A review of a minibinder against a DUF86 domain-containing protein

The starting design was a helical minibinder of 90 residues that rested its second and fourth helices against a DUF86 domain-containing protein from Actinomycetota. Every structure and binding outcome described here came from computation, and none was measured experimentally.

Target sequence: MAAAPGAGVTRVVTPRQFDPDVVQSRLRHMRKLLDDLESFGPVDFEALETDSKLRYAVERILTQLVEVAVGINAHIGATLIGSVQPGYTDSFNLPVEAGALTKEAAERVRPSAGARNVLVHEYLTVDYAKVAIAASRAPEDYGRYIQEIADFLLRREGG

Starting binder sequence: EEEEEEESESEREERFEIIFSIILILFMYAQRLLRKGDFTPEELRILIRLKRIIEALIEEFGDDDDDDVKYLTASLEVVRRLLNKLRKQQ

Modelled complex:
Amino acid sequence: MAAAPGAGVTRVVTPRQFDPDVVQSRLRHMRKLLDDLESFGPVDFEALETDSKLRYAVERILTQLVEVAVGINAHIGATLIGSVQPGYTDSFNLPVEAGALTKEAAERVRPSAGARNVLVHEYLTVDYAKVAIAASRAPEDYGRYIQEIADFLLRREGG
Amino acid sequence: EEEEEEESESEREERFEIIFSIILILFMYAQRLLRKGDFTPEELRILIRLKRIIEALIEEFGDDDDDDVKYLTASLEVVRRLLNKLRKQQ
């Protein structure tokens, strides 16, 4: 057939099966990131202001937590829903739709509508406070995400 | 009849930013006291009173199902934990 009307249907990647081992590996990575974050002890906004090494480490860990979670969301979306959400925020709808994540857990880790209400920065100290509060929230919020996805993997194992 | 009962989306976003700014200020002050370890019972009582004021502002802001309310509530929980640590240090 010379026409390519089915390019998006038959020539696109054949649906791959959900791979719980990949998800589990990514959950272990997230747990390690949380362990590293907690190893710094309480993250103080003044410490972030004066210690650029700590600041870069904390910021990188927080960024990686989001990126790994989005990767898990994308896998669930592609294999269990048949959908892809290009935005980080909207990708958290996919595991909720799949029954892998509660709406409450998704809302705690999702970049919220409130993020667009970011303060206009006249002082750098407020930026460090935002990072510190995010670091303080991450163990509980991402810990819950990890737990719920892990529970979902167990339910899919048949029980 | 009065338009003062309903809030525009721009006004709502401004109120959100104000509440979040107050939470950040309380958070910074609580962390400062916790870091120093030398604070009075009066200083702690002021922070607890401020937390109660913020709770009331969040309740007035919107319902528990609102994404912005959830964000503010989660952020204030961080402060609550700091205040509990301060209480244990007295």

On the binder's second helix, Leu24, Phe27 and Met28 covered a largely nonpolar patch formed by target Phe45, Ala129, Ala132 and Ile133. Nearby, binder Gln31 hydrogen-bonded to the target backbone, while Arg32 and Arg35 formed salt bridges with target Glu46 and Asp44, respectively. On the fourth helix, binder Tyr71, Ala74, Ser75 and Val78 gathered around target Arg137, and binder Arg81 paired with target Glu140. This design was the first baseline, meaning the best design so far, on which new substitutions were made and against which they were judged.

The first design changed binder phenylalanine 27 to arginine. The phenylalanine ring had rested on target Ala129, Ala132 and Ile133. The variant was predicted to bind far more weakly, and no reliable bound arrangement emerged. Those nonpolar neighbours probably offered too little to compensate for taking a charged group out of water.

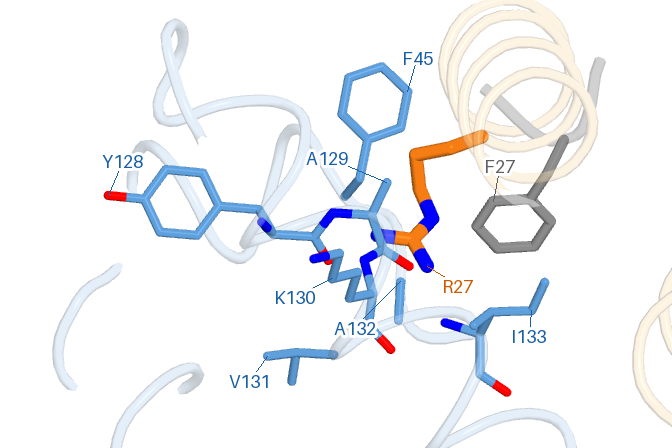
Binder phenylalanine 27 to arginine, with the old side chain in gray, the new one in orange, and target residues including Ala129, Ala132 and Ile133 in blue. In every panel, a dashed line is a polar contact in that particular model; the text follows the consensus of the predictions, so the two can differ.

The next design combined phenylalanine 20 to glutamine with isoleucine 23 to aspartate. These binder residues had only grazed target Lys130 and Ile133, respectively. The modelled interface deteriorated sharply, leaving the binder's placement uncertain. Such light contacts did not readily explain the loss, although either polar replacement might have disturbed the binder's own packing.

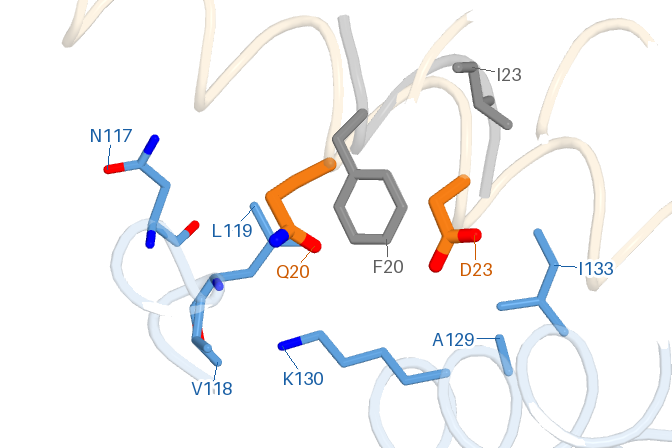
Binder phenylalanine 20 to glutamine and isoleucine 23 to aspartate, shown with target Ala129, Lys130 and Ile133.

Binder glutamine 31 to lysine was then paired with valine 78 to serine. The glutamine had hydrogen-bonded to the backbone of target Val43 and Phe45, and the valine had lain against target Ile133, Ser136 and Arg137. Predicted binding was much weaker, with no dependable model of the complex. Lysine cannot reproduce an amide's hydrogen bonding, and serine offers less nonpolar surface than valine, so either could have been responsible.

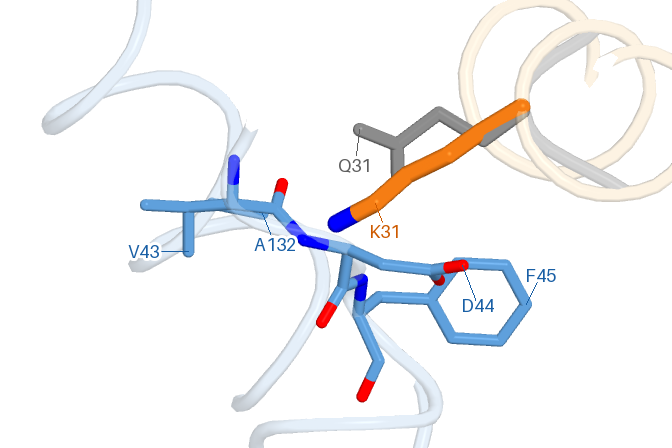
Binder glutamine 31 to lysine beside target Val43, Asp44 and Phe45.

A single substitution followed, tyrosine 71 to aspartate, where the binder's aromatic ring had leaned on target Arg137. The modelled interface improved greatly, and this design became the baseline. Asp71 formed a salt bridge with Arg137 and touched target Pro111. Elsewhere, binder Phe16 exchanged its contact with target Gly114 for one with Arg116, which also gained a salt bridge to binder Asp68. A compact, negatively charged side chain apparently suited this arginine-rich area better than a bulky ring.

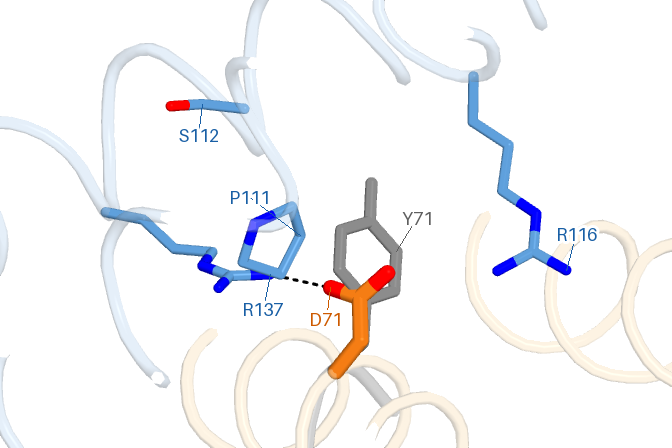
Binder tyrosine 71 to aspartate among target Pro111, Ser112, Arg116 and Arg137.

With Asp71 carried forward, the next design changed binder glutamine 31 to leucine and serine 75 to glutamine. Both original residues had made hydrogen bonds, the glutamine to the backbone of target Val43 and Phe45 and the serine to target Arg137. This design was predicted to bind much more weakly and could not be placed with confidence. Leucine's side chain cannot hydrogen-bond, and glutamine may have been too long to stand in for serine, but their effects could not be separated.

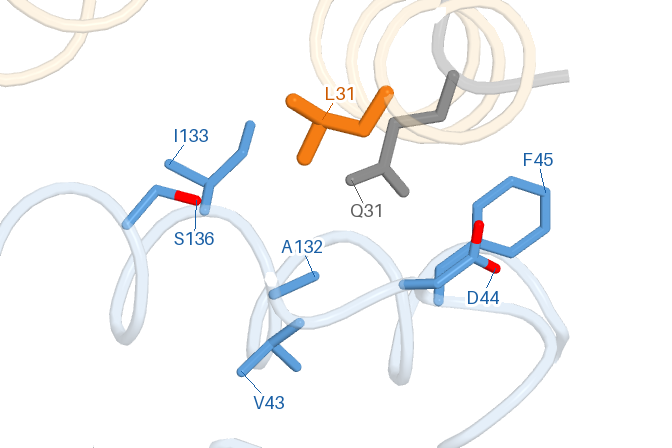
Binder glutamine 31 to leucine, with target Val43, Asp44 and Phe45 nearby.

Another design carried methionine 28 to glutamine, glutamate 77 to tryptophan and arginine 81 to lysine. Binder Met28 had contacted target Phe45, Thr125, Val126 and Ala129, whereas Glu77 had no consistent partner. Binder Arg81 had paired with target Glu140 while lying near the positive charge of target Arg108. The modelled interface deteriorated substantially. Gln28 retained only Phe45, Trp77 brushed Glu140, and Lys81 kept the salt bridge. Binder Phe27, Gln31 and Arg32 also lost their respective contacts with target Ala129, Phe45 and Glu46. Thinner packing around position 28 was a plausible cause, though it was not tested alone.

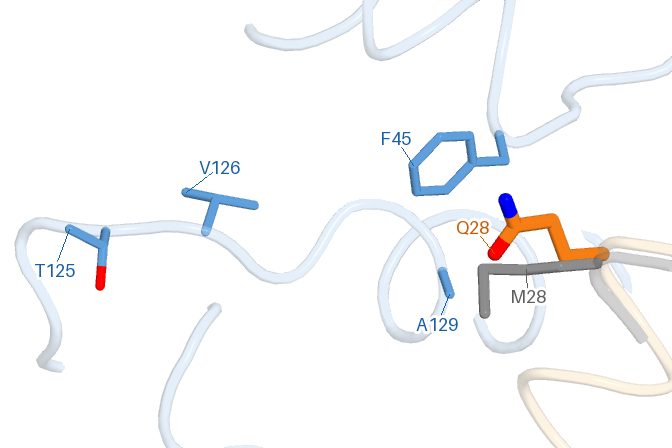
Binder methionine 28 to glutamine, shown with target Phe45, Thr125, Val126 and Ala129.

The following design changed isoleucine 22 to glutamate, at a binder position with no lasting target contact. It was predicted to bind far more weakly and had no well-defined position on the target. Interface contacts did not explain this. The isoleucine may have supported the binder's own fold, in a place where a charge was poorly tolerated.

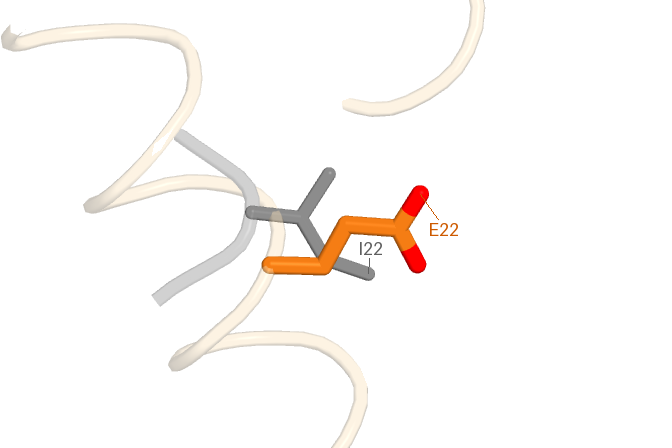
Binder isoleucine 22 to glutamate, with no target residue close enough to be drawn.

Next came phenylalanine 16 to isoleucine, arginine 35 to tyrosine and aspartate 68 to glutamate. Binder Phe16 and Asp68 had both engaged target Arg116, through packing and a salt bridge, while binder Arg35 had paired with target Asp44 and Glu46. A large deterioration of the modelled interface followed, and no new contacts could be trusted. Removing a positive charge beside the acidic residues could have contributed, as could reshaping the partners of Arg116.

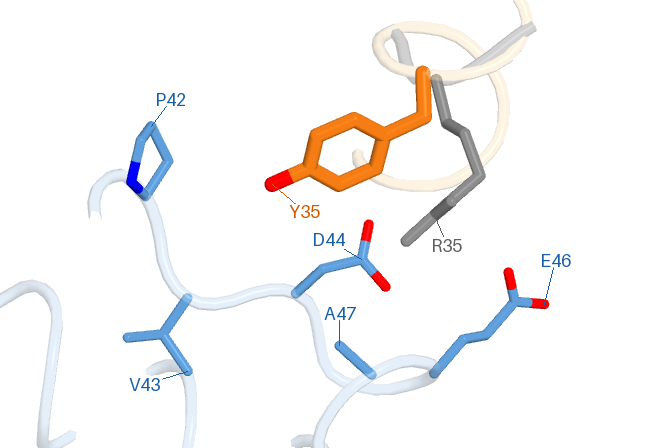
Binder arginine 35 to tyrosine near target Val43, Asp44 and Glu46.

Glutamate 7 to leucine, phenylalanine 16 to isoleucine and serine 75 to asparagine were tried together. Binder Glu7 had sat in a loop without a regular target partner, Phe16 had rested against target Arg116, and Ser75 had hydrogen-bonded to target Arg137. The result was expected to bind much more weakly, and its bound position was unresolved. Ile16 had now appeared in two unfavorable designs, as had a replacement for Ser75, which cast suspicion on both changes without isolating either.

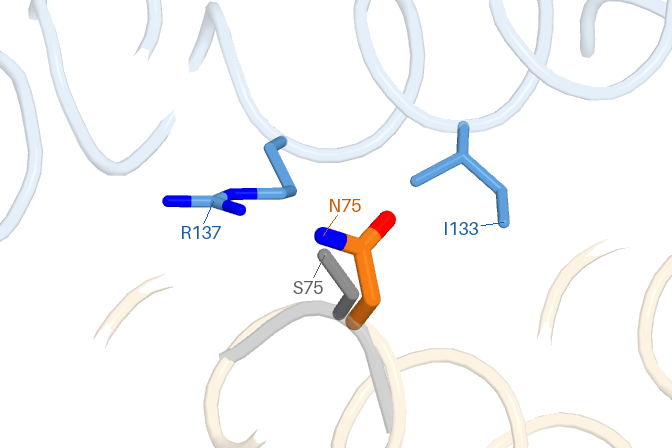
Binder serine 75 to asparagine beside target Ile133 and Arg137.

Binder phenylalanine 27 to valine was tested alone, replacing the ring that had covered target Ala129, Ala132 and Ile133. Predicted binding fell steeply, and no convincing complex formed in the model. Nonpolar character alone therefore seemed insufficient. Valine was probably too short to span the patch, and its branching close to the backbone is also less favorable in a helix.

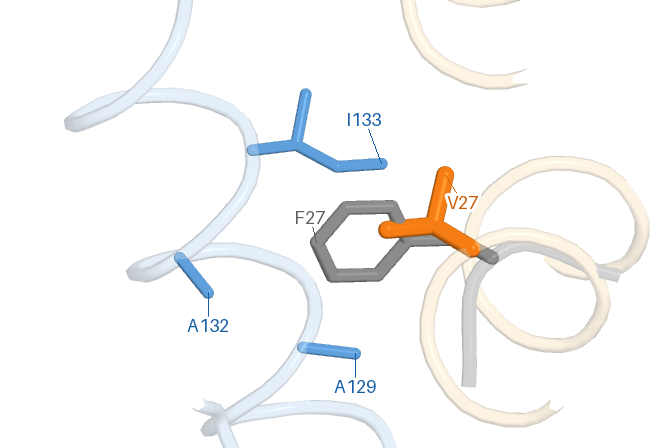
Binder phenylalanine 27 to valine opposite target Ala129, Ala132 and Ile133.

The next design combined leucine 24 to alanine, phenylalanine 27 to tyrosine and alanine 74 to leucine. Binder Leu24 had lain against target Ala129, Lys130 and Ile133, beside Phe27 on its nonpolar patch, and binder Ala74 had only just reached target Arg108 and Arg137. This design was predicted to bind more tightly, so all three substitutions entered the baseline.

Tyr27 kept the old ring's contacts, added target Phe45 and hydrogen-bonded to the backbone of target Val43, a bond that binder Gln31 gave up. Leu74 settled against Arg108 and Arg137. Ala24 made only light contacts, but target Lys130 gained a salt bridge with binder Glu17 and a hydrogen bond with binder Ser21. The added hydroxyl, the fuller packing at 74 and the extra room near Lys130 could each have helped.

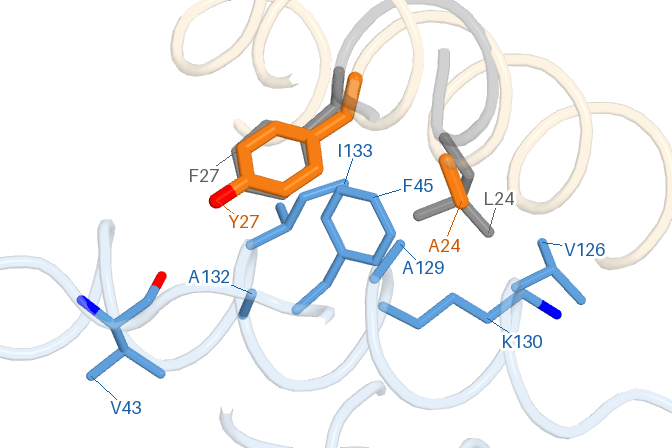
Binder phenylalanine 27 to tyrosine and leucine 24 to alanine, with target Val43, Phe45, Ala129, Lys130 and Ile133.

Binder tyrosine 27 to aspartate came next. The tyrosine had bonded to the target backbone at Val43 and covered target Phe45, Ala129, Ala132 and Ile133. The modelled interface deteriorated severely, with no reliable placement of the binder. Together with the arginine and valine results, this suggested that the site needed a large, uncharged aromatic side chain.

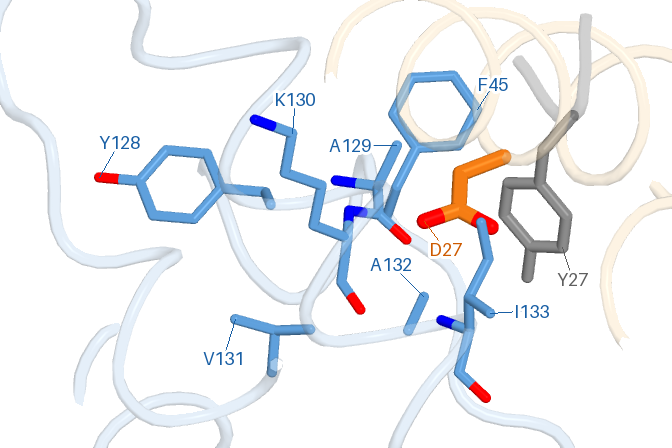
Binder tyrosine 27 to aspartate, shown with target Phe45, Ala129, Ala132 and Ile133.

Another design changed binder methionine 28 to asparagine, glutamine 31 to valine and serine 75 to methionine. Met28 had touched target Phe45, Thr125, Val126 and Ala129, Gln31 had rested on target Asp44 and Phe45, and Ser75 had hydrogen-bonded to target Arg137. Far weaker binding was predicted, and the geometry of the complex was uncertain. Reduced nonpolar coverage at 28, a poorer fit at 31 and a missing hydroxyl at 75 were all possible causes.

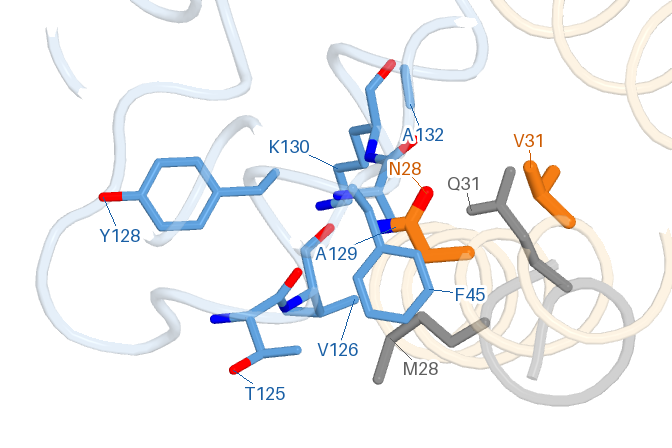
Binder methionine 28 to asparagine and glutamine 31 to valine near target Phe45, Thr125, Val126 and Ala129.

Aspartate 65 to glutamate was then paired with lysine 70 to isoleucine. Binder Asp65, in a loop, had made no persistent target contact, while Lys70 had lain against target Glu107 and formed a salt bridge with it. The modelled interface improved, and both substitutions were carried forward. Ile70 still touched Glu107, Glu65 found no steady partner, and binder Arg32 lost its salt bridge to target Glu46. These contacts did not account for the gain, and neither substitution could be credited alone.

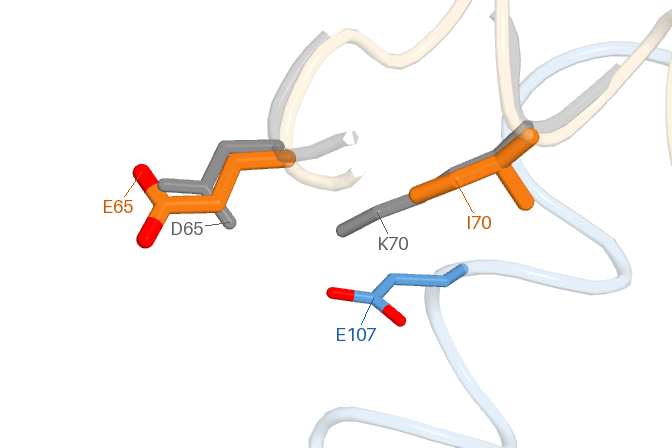
Binder lysine 70 to isoleucine and aspartate 65 to glutamate, shown with target Glu107.

A further design combined glutamate 2 to valine with arginine 81 to lysine. Binder Glu2 had no regular target contact, and Arg81 had paired with target Glu140 close to target Arg108. Predicted binding was essentially unchanged, so the baseline stood. Val2 did not engage the target, Lys81 kept the salt bridge without the close approach to Arg108, and binder Arg32 regained target Glu46. Either positive residue seemed adequate at 81, which suggested that the earlier loss with Lys81 owed more to Gln28 or Trp77.

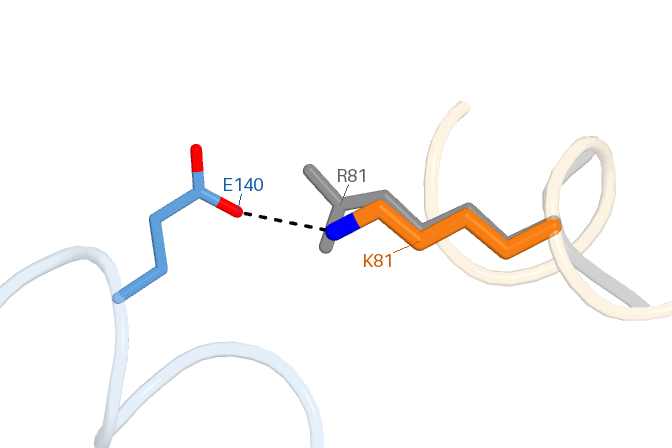
Binder arginine 81 to lysine beside target Glu140.

The best design overall thus carried leucine 24 to alanine, phenylalanine 27 to tyrosine, aspartate 65 to glutamate, lysine 70 to isoleucine, tyrosine 71 to aspartate and alanine 74 to leucine. It was predicted to bind far more tightly than the starting design, and its interface was modelled with confidence.

Final binder sequence: EEEEEEESESEREERFEIIFSIIAILYMYAQRLLRKGDFTPEELRILIRLKRIIEALIEEFGDDEDDDVIDLTLSLEVVRRLLNKLRKQQ

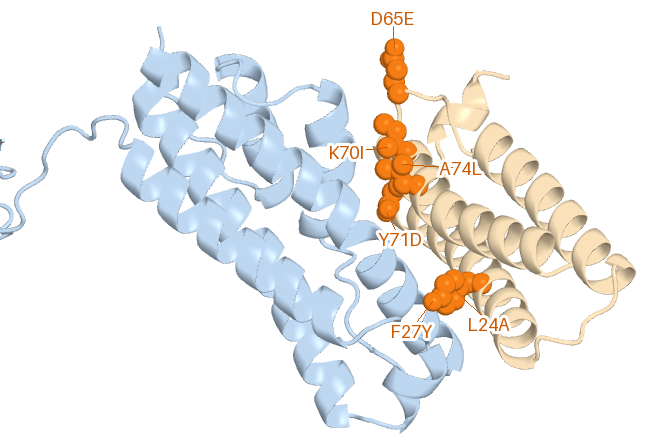
The whole final complex, with the target in pale blue, the binder in pale orange, and side chains that differ from the start as orange spheres.

The predictions favored a binder that covered the target's nonpolar patch and complemented the charges around it. The clearest preferences were an aromatic ring at binder position 27, over target Ala129, Ala132 and Ile133, and aspartate at binder position 71, facing target Arg137. The ring looked more important than tyrosine's backbone hydrogen bond, which was absent from the final model. Evidence from combined substitutions was less direct, but it supported binder methionine at 28 and glutamine at 31 against target Phe45, along with binder leucine at 74, serine at 75 and valine at 78 around target Arg137.

At the edges, the favored design met target Arg116 with Phe16 and acidic residues, offered acids to target Arg110 and Lys130, and placed positive residues at binder positions 35 and 81 opposite target Glu46 and Glu140. The predictions argued against small or charged side chains at binder position 27 and, more tentatively, polar ones at 20, 23 and 28. They also disfavored a negative charge in place of binder Ile22, which appeared to matter even without steadily touching the target.